# Designing an antibody Fv against a putative Bacteroides alcohol dehydrogenase

Target sequence: MDTILLARFQSDYRANLLCSVLKNEGIESFKRNENSATVLAGLPGFEIEVYVFDKDYERAKEIYAEGFPDAAQ

Starting Fv, numbered sequentially along each chain: VH: EVQLVESGGGLVKPGGSLKLSCAASGFTFSNYRMSWVRQSPEKRLEWVATISRVGGRQYYPDSVKGRFTISRDNAKNTLYLQMSSLRSDDTAIYYCTRVDFFFLAFEYWGQGTILTVSS VL: DIVVTQSPKFMSTSAGDRVSITCKARQDVNGYLNWYQQKPGQSPKLLIYRASNRHTGVPDRFTGSGSGTDFTLTISSVQSEDVADYFCQQMTLRTSTFGAGTKLELK

This is the structural model for those sequences.
Amino acid sequence: MDTILLARFQSDYRANLLCSVLKNEGIESFKRNENSATVLAGLPGFEIEVYVFDKDYERAKEIYAEGFPDAAQ
Amino acid sequence: EVQLVESGGGLVKPGGSLKLSCAASGFTFSNYRMSWVRQSPEKRLEWVATISRVGGRQYYPDSVKGRFTISRDNAKNTLYLQMSSLRSDDTAIYYCTRVDFFFLAFEYWGQGTILTVSS
Amino acid sequence: DIVVTQSPKFMSTSAGDRVSITCKARQDVNGYLNWYQQKPGQSPKLLIYRASNRHTGVPDRFTGSGSGTDFTLTISSVQSEDVADYFCQQMTLRTSTFGAGTKLELK
Repeated sequence: MDTILLARFQSDYRANLLCSVLKNEGIESFKRNENSATVLAGLPGFEIEVYVFDKDYERAKEIYAEGFPDAAQ
Repeated sequence: EVQLVESGGGLVKPGGSLKLSCAASGFTFSNYRMSWVRQSPEKRLEWVATISRVGGRQYYPDSVKGRFTISRDNAKNTLYLQMSSLRSDDTAIYYCTRVDFFFLAFEYWGQGTILTVSS
Repeated sequence: DIVVTQSPKFMSTSAGDRVSITCKARQDVNGYLNWYQQKPGQSPKLLIYRASNRHTGVPDRFTGSGSGTDFTLTISSVQSEDVADYFCQQMTLRTSTFGAGTKLELK
């Protein structure tokens, strides 16, 4: 059963919010913590990845887009 | 400051139709899921419609499905509820609400507009 | 459709008392259980979201608790301005249901 990367976050809090909404919609998700001071020159080395199963990806993507509508913060 | 102002309520005979409006201000309307919630004369609260932020998804309870249509005009910052085949038990105060996607709650409410369905 | 059952329907209490209102869902709601206050002549106002989180501006005396199917709103020291109807509510992205409400009055 294949998983697909849905989203990346710099905050565990925001990743957990997305995962909670996905769970309430019956979509299973998986977090992966990726710590690296050297991912790219000048970038922080902390990142949280959220994955879903292939079968749920299109619906999960719609949910993600609704929860995070733009980068203006 | 978030403001939601409903309008369009009135007296309608059974079987009639009416369209409610909700004018939104104080926030970026197109970023938010919106809902209608009604309150009966007995003070019971009932959710009646939800629309996604861009309007691609709409949800209704069985009590109004097929009779009510929620819509939005993001360019005009306005939410709508088209109601048809009205019944006496649709008599209520109708509130416009902004949904916080992550709280999953009706975070802000308007003042309401009154629909009375009576012979 | 997740029915939520709220009790009591009516409560008469004295200022300073501790009161509790309960809400029971027919199935697990994943913590998505909210509480609203509606003062006489006003629209409902969000008090507590996701079982235990106070919304902005809600006094500390309001506490939400519970998990699974059983939830409680507690007012630790009732004030005169807390005279209101209180509603619990379950919500998903697709549907929502409210409890029947609890009317709180002071003696």

Every structure here is a prediction, and the binding outcomes are computed from those structures, not measured.

## The CDR3 loops and their neighbours

Q: Will the target be bound less tightly after VH Leu104Arg and VL Arg94Leu?

A: Yes, much less tightly, by prediction. In the parent, the best design so far, VH Leu104 grazes target Asn24 and VL Arg94 forms a salt bridge with target Glu25. The variant cannot be placed reliably on the target. Leucine cannot make that salt bridge, but either substitution could be responsible.

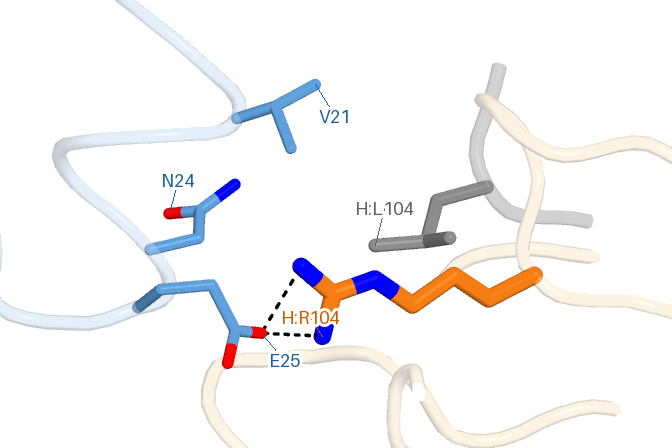
VH Leu104Arg near target Val21, Asn24 and Glu25, with the old side chain gray, the new one orange and target residues blue. Each close-up shows one of several predicted models, with close polar atoms joined by dashes; some don't hold up in repeat predictions, and the text doesn't count them.

Q: Is VL Val29Met worth making?

A: Not for binding; little change is expected. This CDR-L1 valine only brushes target Asn24, and methionine makes no lasting contact. Nearby contacts shift without net benefit, and the parent stays.

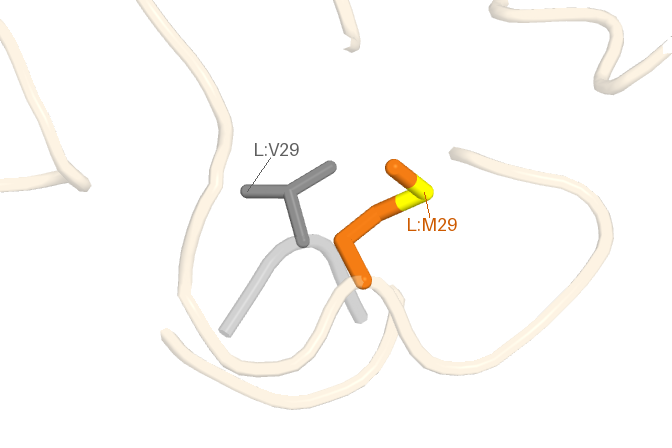
VL Val29Met, with no target residue close enough to draw.

Q: VL Leu93Lys with VL Arg94Tyr: keep or toss?

A: Toss; predicted binding worsens sharply. In CDR-L3, Leu93 rests against target Val21, Glu25 and Ile63, beside the Arg94 salt bridge. No dependable pose emerges for the variant. A charge facing hydrophobic residues and the loss of an ion pair could both hurt.

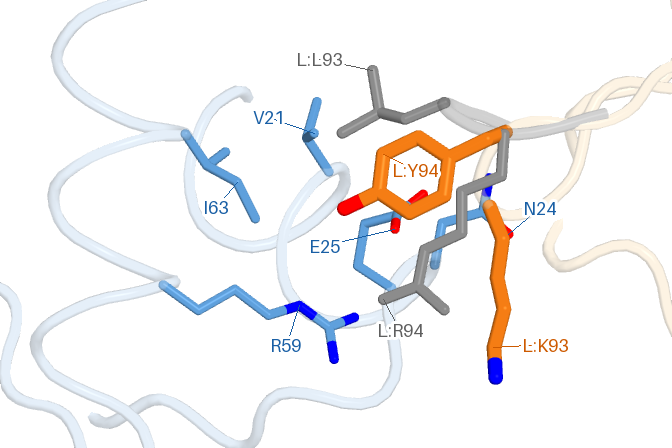
VL Leu93Lys and Arg94Tyr, laid onto the parent's pose, near target Val21, Glu25, Arg59 and Ile63.

Q: Do VH Arg33Leu and VH Arg53Val cost anything?

A: Yes, binding is predicted to fall. Arg33 in CDR-H1 forms a salt bridge with target Glu66. Arg53 in CDR-H2 lies against target Glu66 and Pro69 and hydrogen-bonds to the Ala65 backbone. The variant's position is uncertain, but neither aliphatic replacement can offer those polar interactions.

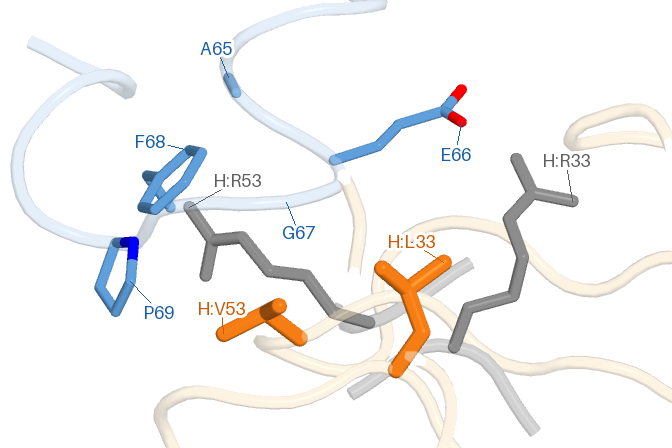
VH Arg33Leu and Arg53Val near target Ala65, Glu66 and Pro69.

Q: Where does VH Phe101Ser stand relative to the parent?

A: Far behind in predicted binding. This CDR-H3 ring nestles among target Val21, Ile63, Glu66 and Gly67, and with serine the model finds no convincing placement. A small polar side chain probably leaves this largely nonpolar surface uncovered.

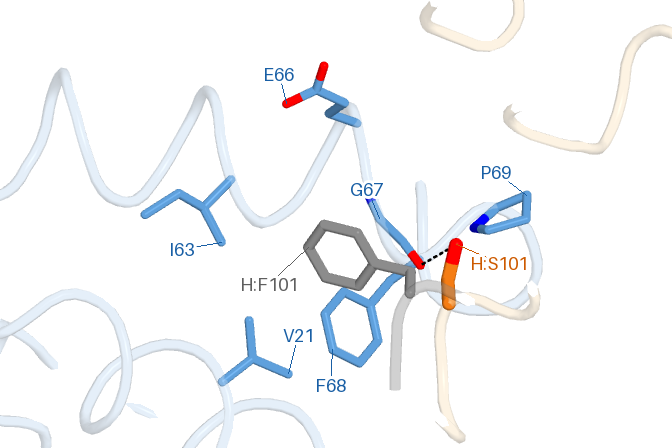
VH Phe101Ser near target Val21, Ile63, Glu66 and Gly67.

## Around target Lys23, Glu25 and Glu66

Q: Will the target be bound less tightly after VL Asn30Leu?

A: No, more tightly, by prediction, and this becomes the parent. Asparagine hydrogen-bonds to target Asn24, whereas leucine leans on target Lys23, whose long hydrocarbon stem may suit it. VH Leu104 and VL Thr92 also settle against target Asn24. The VL Leu93 backbone switches its hydrogen bond from target Glu25 to Asn24, and VL Met91 loses its own to Asn24. The added packing plausibly outweighs the lost bonds.

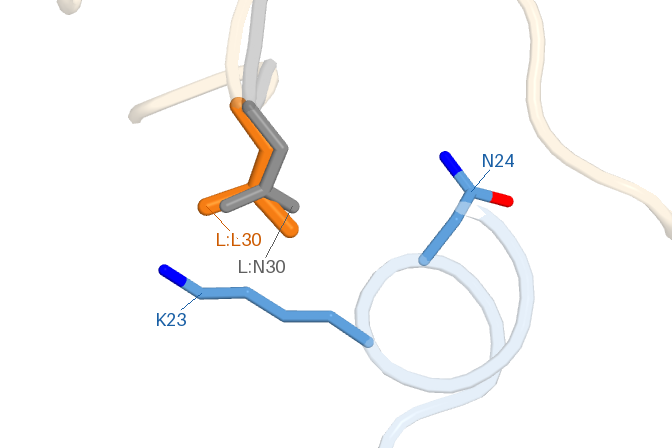
VL Asn30Leu beside target Lys23 and Asn24.

Q: Are VH Ser52Thr and VH Ala105Thr worth making?

A: Probably, yes. A gain is predicted, and both carry forward. Ser52 in CDR-H2 hardly reaches target Glu66, while threonine, with its extra methyl group, sits against it. Position 105 has no persistent target contact either way, and VH Arg53 loses its bond to the target Ala65 backbone. The closer fit at 52 may explain the gain, but neither substitution is tested alone.

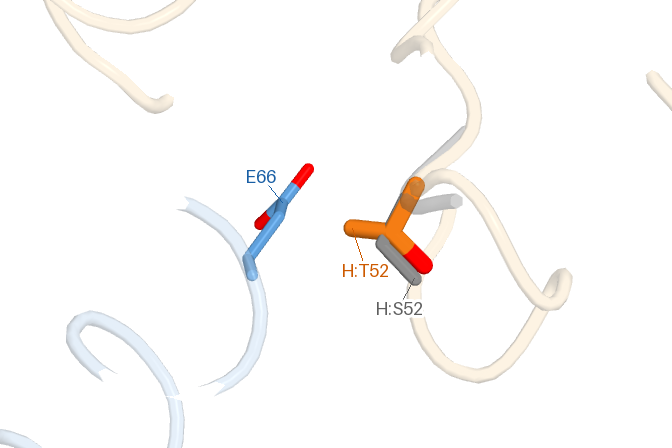
VH Ser52Thr beside target Glu66.

Q: VL Arg94His: keep or toss?

A: Toss; modelled binding worsens. Histidine trades the salt bridge with target Glu25 for a hydrogen bond, and the VL Leu93 backbone regains its bond to that glutamate. Although arginine sits near the like-charged target Arg59, its ion pair seems to outweigh that repulsion.

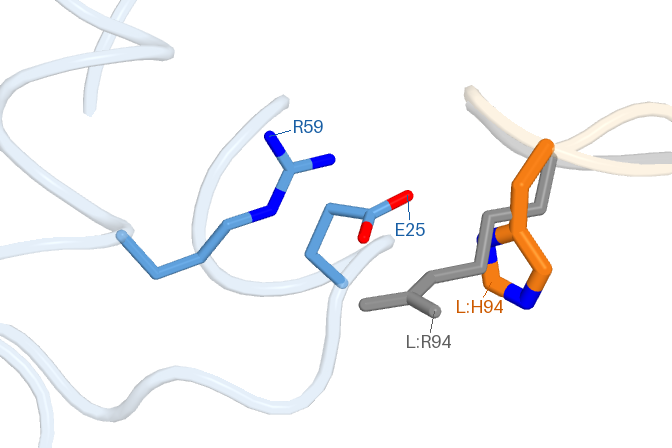
VL Arg94His near target Glu25 and Arg59.

## The aromatic side chains and their surroundings

Q: Do VH Phe102Lys and VL Tyr32Leu cost anything?

A: Yes, a large loss is predicted. Phe102 covers target Leu17, Val21, Gly67 and Phe68, whereas lysine only skims Tyr13, Arg14 and Leu17. Tyr32 hydrogen-bonds to target Ser20 and lies against Ser20 and Asn24; leucine keeps just the Ser20 packing. New contacts with target Tyr13 appear, but VH Phe101 loses target Ile63. Lysine probably suits the hydrophobic patch poorly, though both substitutions may contribute.

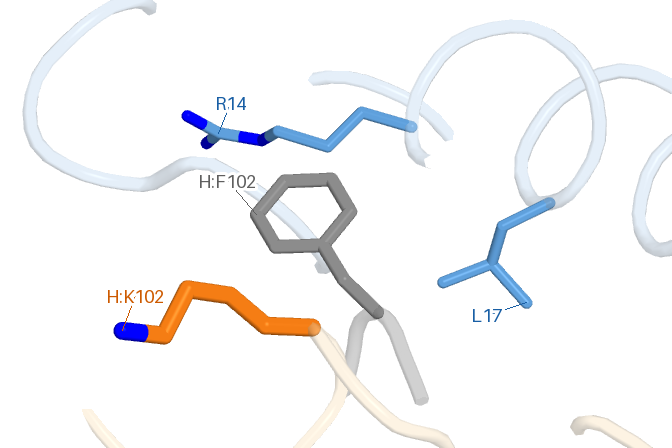
VH Phe102Lys near target Arg14 and Leu17, with the old binder laid onto the new pose.

Q: Where does the design with VH Phe102Tyr and VH Phe103Leu stand?

A: Far behind the parent in predicted binding. Tyr102 keeps target Leu17, Gly67 and Phe68 but loses Val21, and Leu103 gives up the contact Phe103 makes with Leu17. An added hydroxyl and a smaller neighbour look conservative, yet together they seem to loosen the hydrophobic fit.

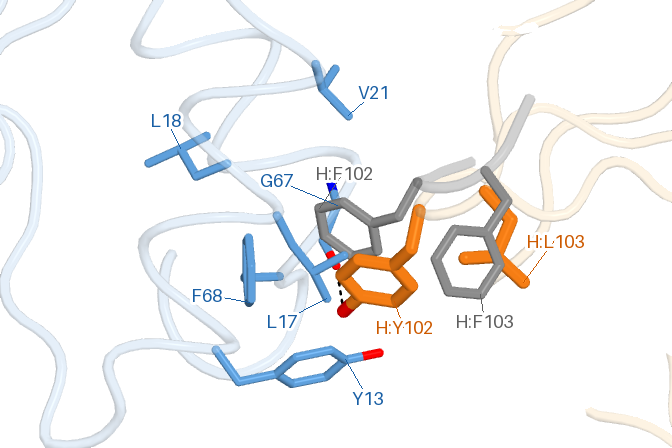
VH Phe102Tyr and Phe103Leu near target Leu17, Val21, Gly67 and Phe68.

Q: Will the target be bound less tightly after VH Arg33Tyr and VH Phe101Trp?

A: Yes, far less tightly, by prediction, and no trustworthy pose results. Tyrosine cannot replace the salt bridge to target Glu66, and tryptophan may be too bulky for the phenylalanine's place by target Val21 and Ile63. This pair cannot separate those effects.

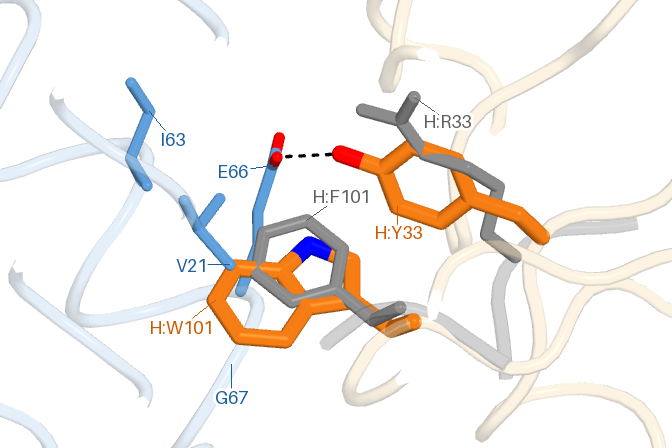
VH Arg33Tyr and Phe101Trp near target Val21, Ile63, Glu66 and Gly67.

Q: Is VH Arg33Tyr worth making alone?

A: Probably not; binding is predicted to fall steeply. Tyrosine still touches target Glu66, but the salt bridge is gone, along with the contacts of VH Thr52 with Glu66 and VH Arg57 with target Arg59. Charge appears to matter here, despite Arg33's own proximity to Arg59. Since this substitution is so costly alone, the previous design says little about tryptophan.

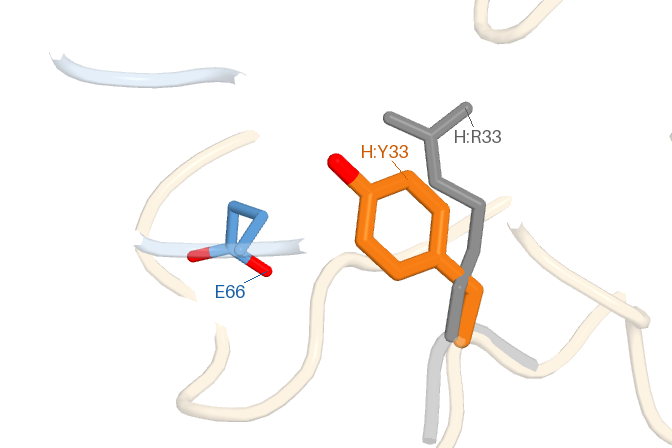
VH Arg33Tyr beside target Glu66.

Q: VH Phe103Pro with VL Leu93Phe: keep or toss?

A: Toss; computed binding is much worse. The parent's Phe103 meets target Leu17 and its Leu93 meets target Val21, Glu25 and Ile63, but the variant has no clear docking position. Proline might distort CDR-H3, or phenylalanine might crowd the leucine's site.

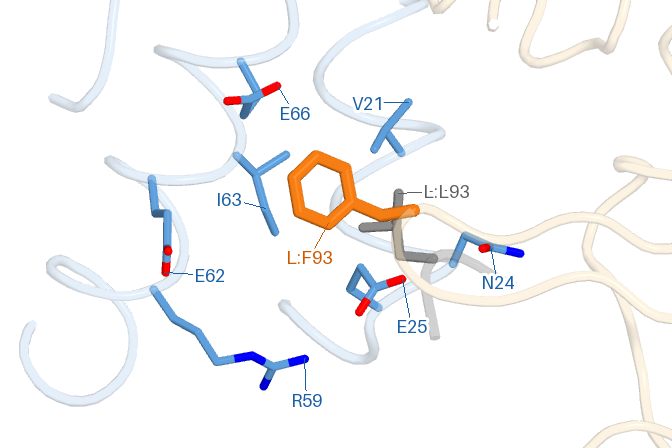
VL Leu93Phe near target Val21, Asn24, Glu25 and Ile63.

Q: Do VH Phe101Tyr and VL Tyr32Leu cost anything?

A: Yes, a loss is predicted. Tyr101 retains target Val21, Glu66 and Gly67 but trades packing against Ile63 for a hydrogen bond to its backbone. Leu32 touches only target Asn24, while VL Leu30 loses target Lys23 and VH Leu104 loses Asn24. Thinner packing on both chains may be the cause.

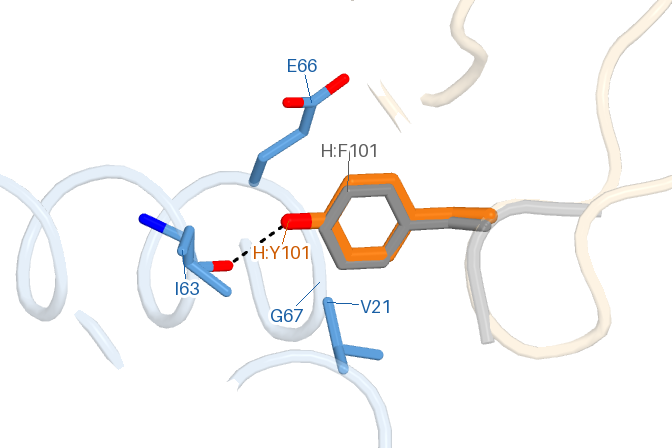
VH Phe101Tyr near target Val21, Ile63, Glu66 and Gly67.

## The CDR1 loops and the base of CDR-H3

Q: Where does the design with VH Asn31Asp and VL Tyr32Phe stand?

A: Ahead in predicted binding, so it becomes the parent. Asn31 only grazes target Pro69, and aspartate makes no regular contact. Phe32 gives up the hydrogen bonds to target Ser20 but keeps its ring against Ser20 and Asn24, suggesting that the hydroxyl is dispensable. The contacts do not explain the gain, and neither substitution can be credited alone.

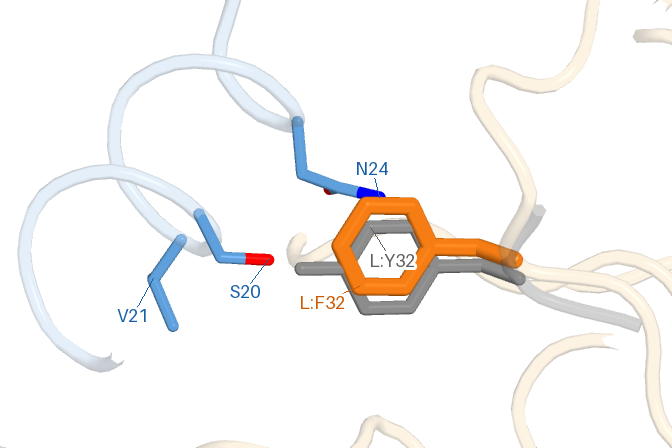
VL Tyr32Phe near target Ser20, Val21 and Asn24.

Q: Will the target be bound less tightly after VH Val99Ile and VH Phe106Asp?

A: No, about equally tightly, by prediction. Neither position holds a contact with the target before or after, which may be why even a new charge makes little difference. The parent stays.

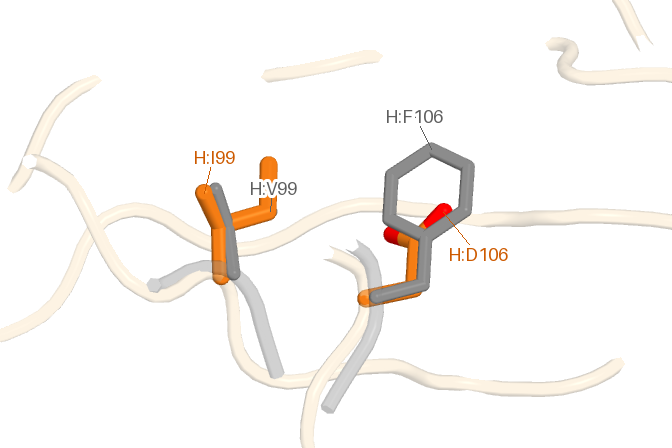
VH Val99Ile and Phe106Asp, with no target residue close enough to draw.

## What the target asks of a binder

The best design carries VH Asn31Asp, Ser52Thr and Ala105Thr with VL Asn30Leu and Tyr32Phe. It is predicted to bind far better than the starting Fv, with moderate confidence in its modelled interface.

Final Fv: VH: EVQLVESGGGLVKPGGSLKLSCAASGFTFSDYRMSWVRQSPEKRLEWVATITRVGGRQYYPDSVKGRFTISRDNAKNTLYLQMSSLRSDDTAIYYCTRVDFFFLTFEYWGQGTILTVSS VL: DIVVTQSPKFMSTSAGDRVSITCKARQDVLGFLNWYQQKPGQSPKLLIYRASNRHTGVPDRFTGSGSGTDFTLTISSVQSEDVADYFCQQMTLRTSTFGAGTKLELK

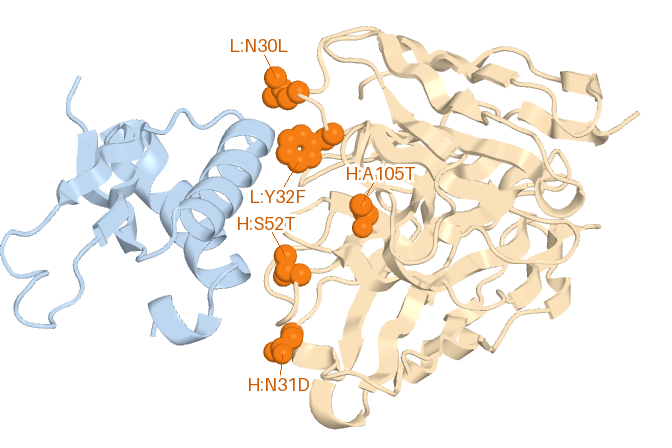
The final complex, with the target pale blue, the binder pale orange and side chains that differ from the start as orange spheres.

The predictions favor a hydrophobic centre: phenylalanines at VH 101, 102 and 103 and leucine at VL 93, together covering target Leu17, Val21, Ile63, Gly67 and Phe68. Along target Ser20, Lys23 and Asn24, they favor nonpolar packing from VL Leu30, VL Phe32 and VH Leu104.

The target's glutamates call for positive partners: VH Arg33 for Glu66, with VH Thr52 alongside, and VL Arg94 for Glu25. VH Arg57 also pairs with target Glu62, though it is never varied.

The clearest things to avoid, each predicted to weaken binding on its own, are trading VH Arg33 or VL Arg94 for a largely uncharged ring and shrinking VH Phe101 to serine. On the evidence of paired substitutions only, the predictions also disfavor adding charges or hydroxyls to the hydrophobic centre, or replacing the ring at VL 32 with leucine.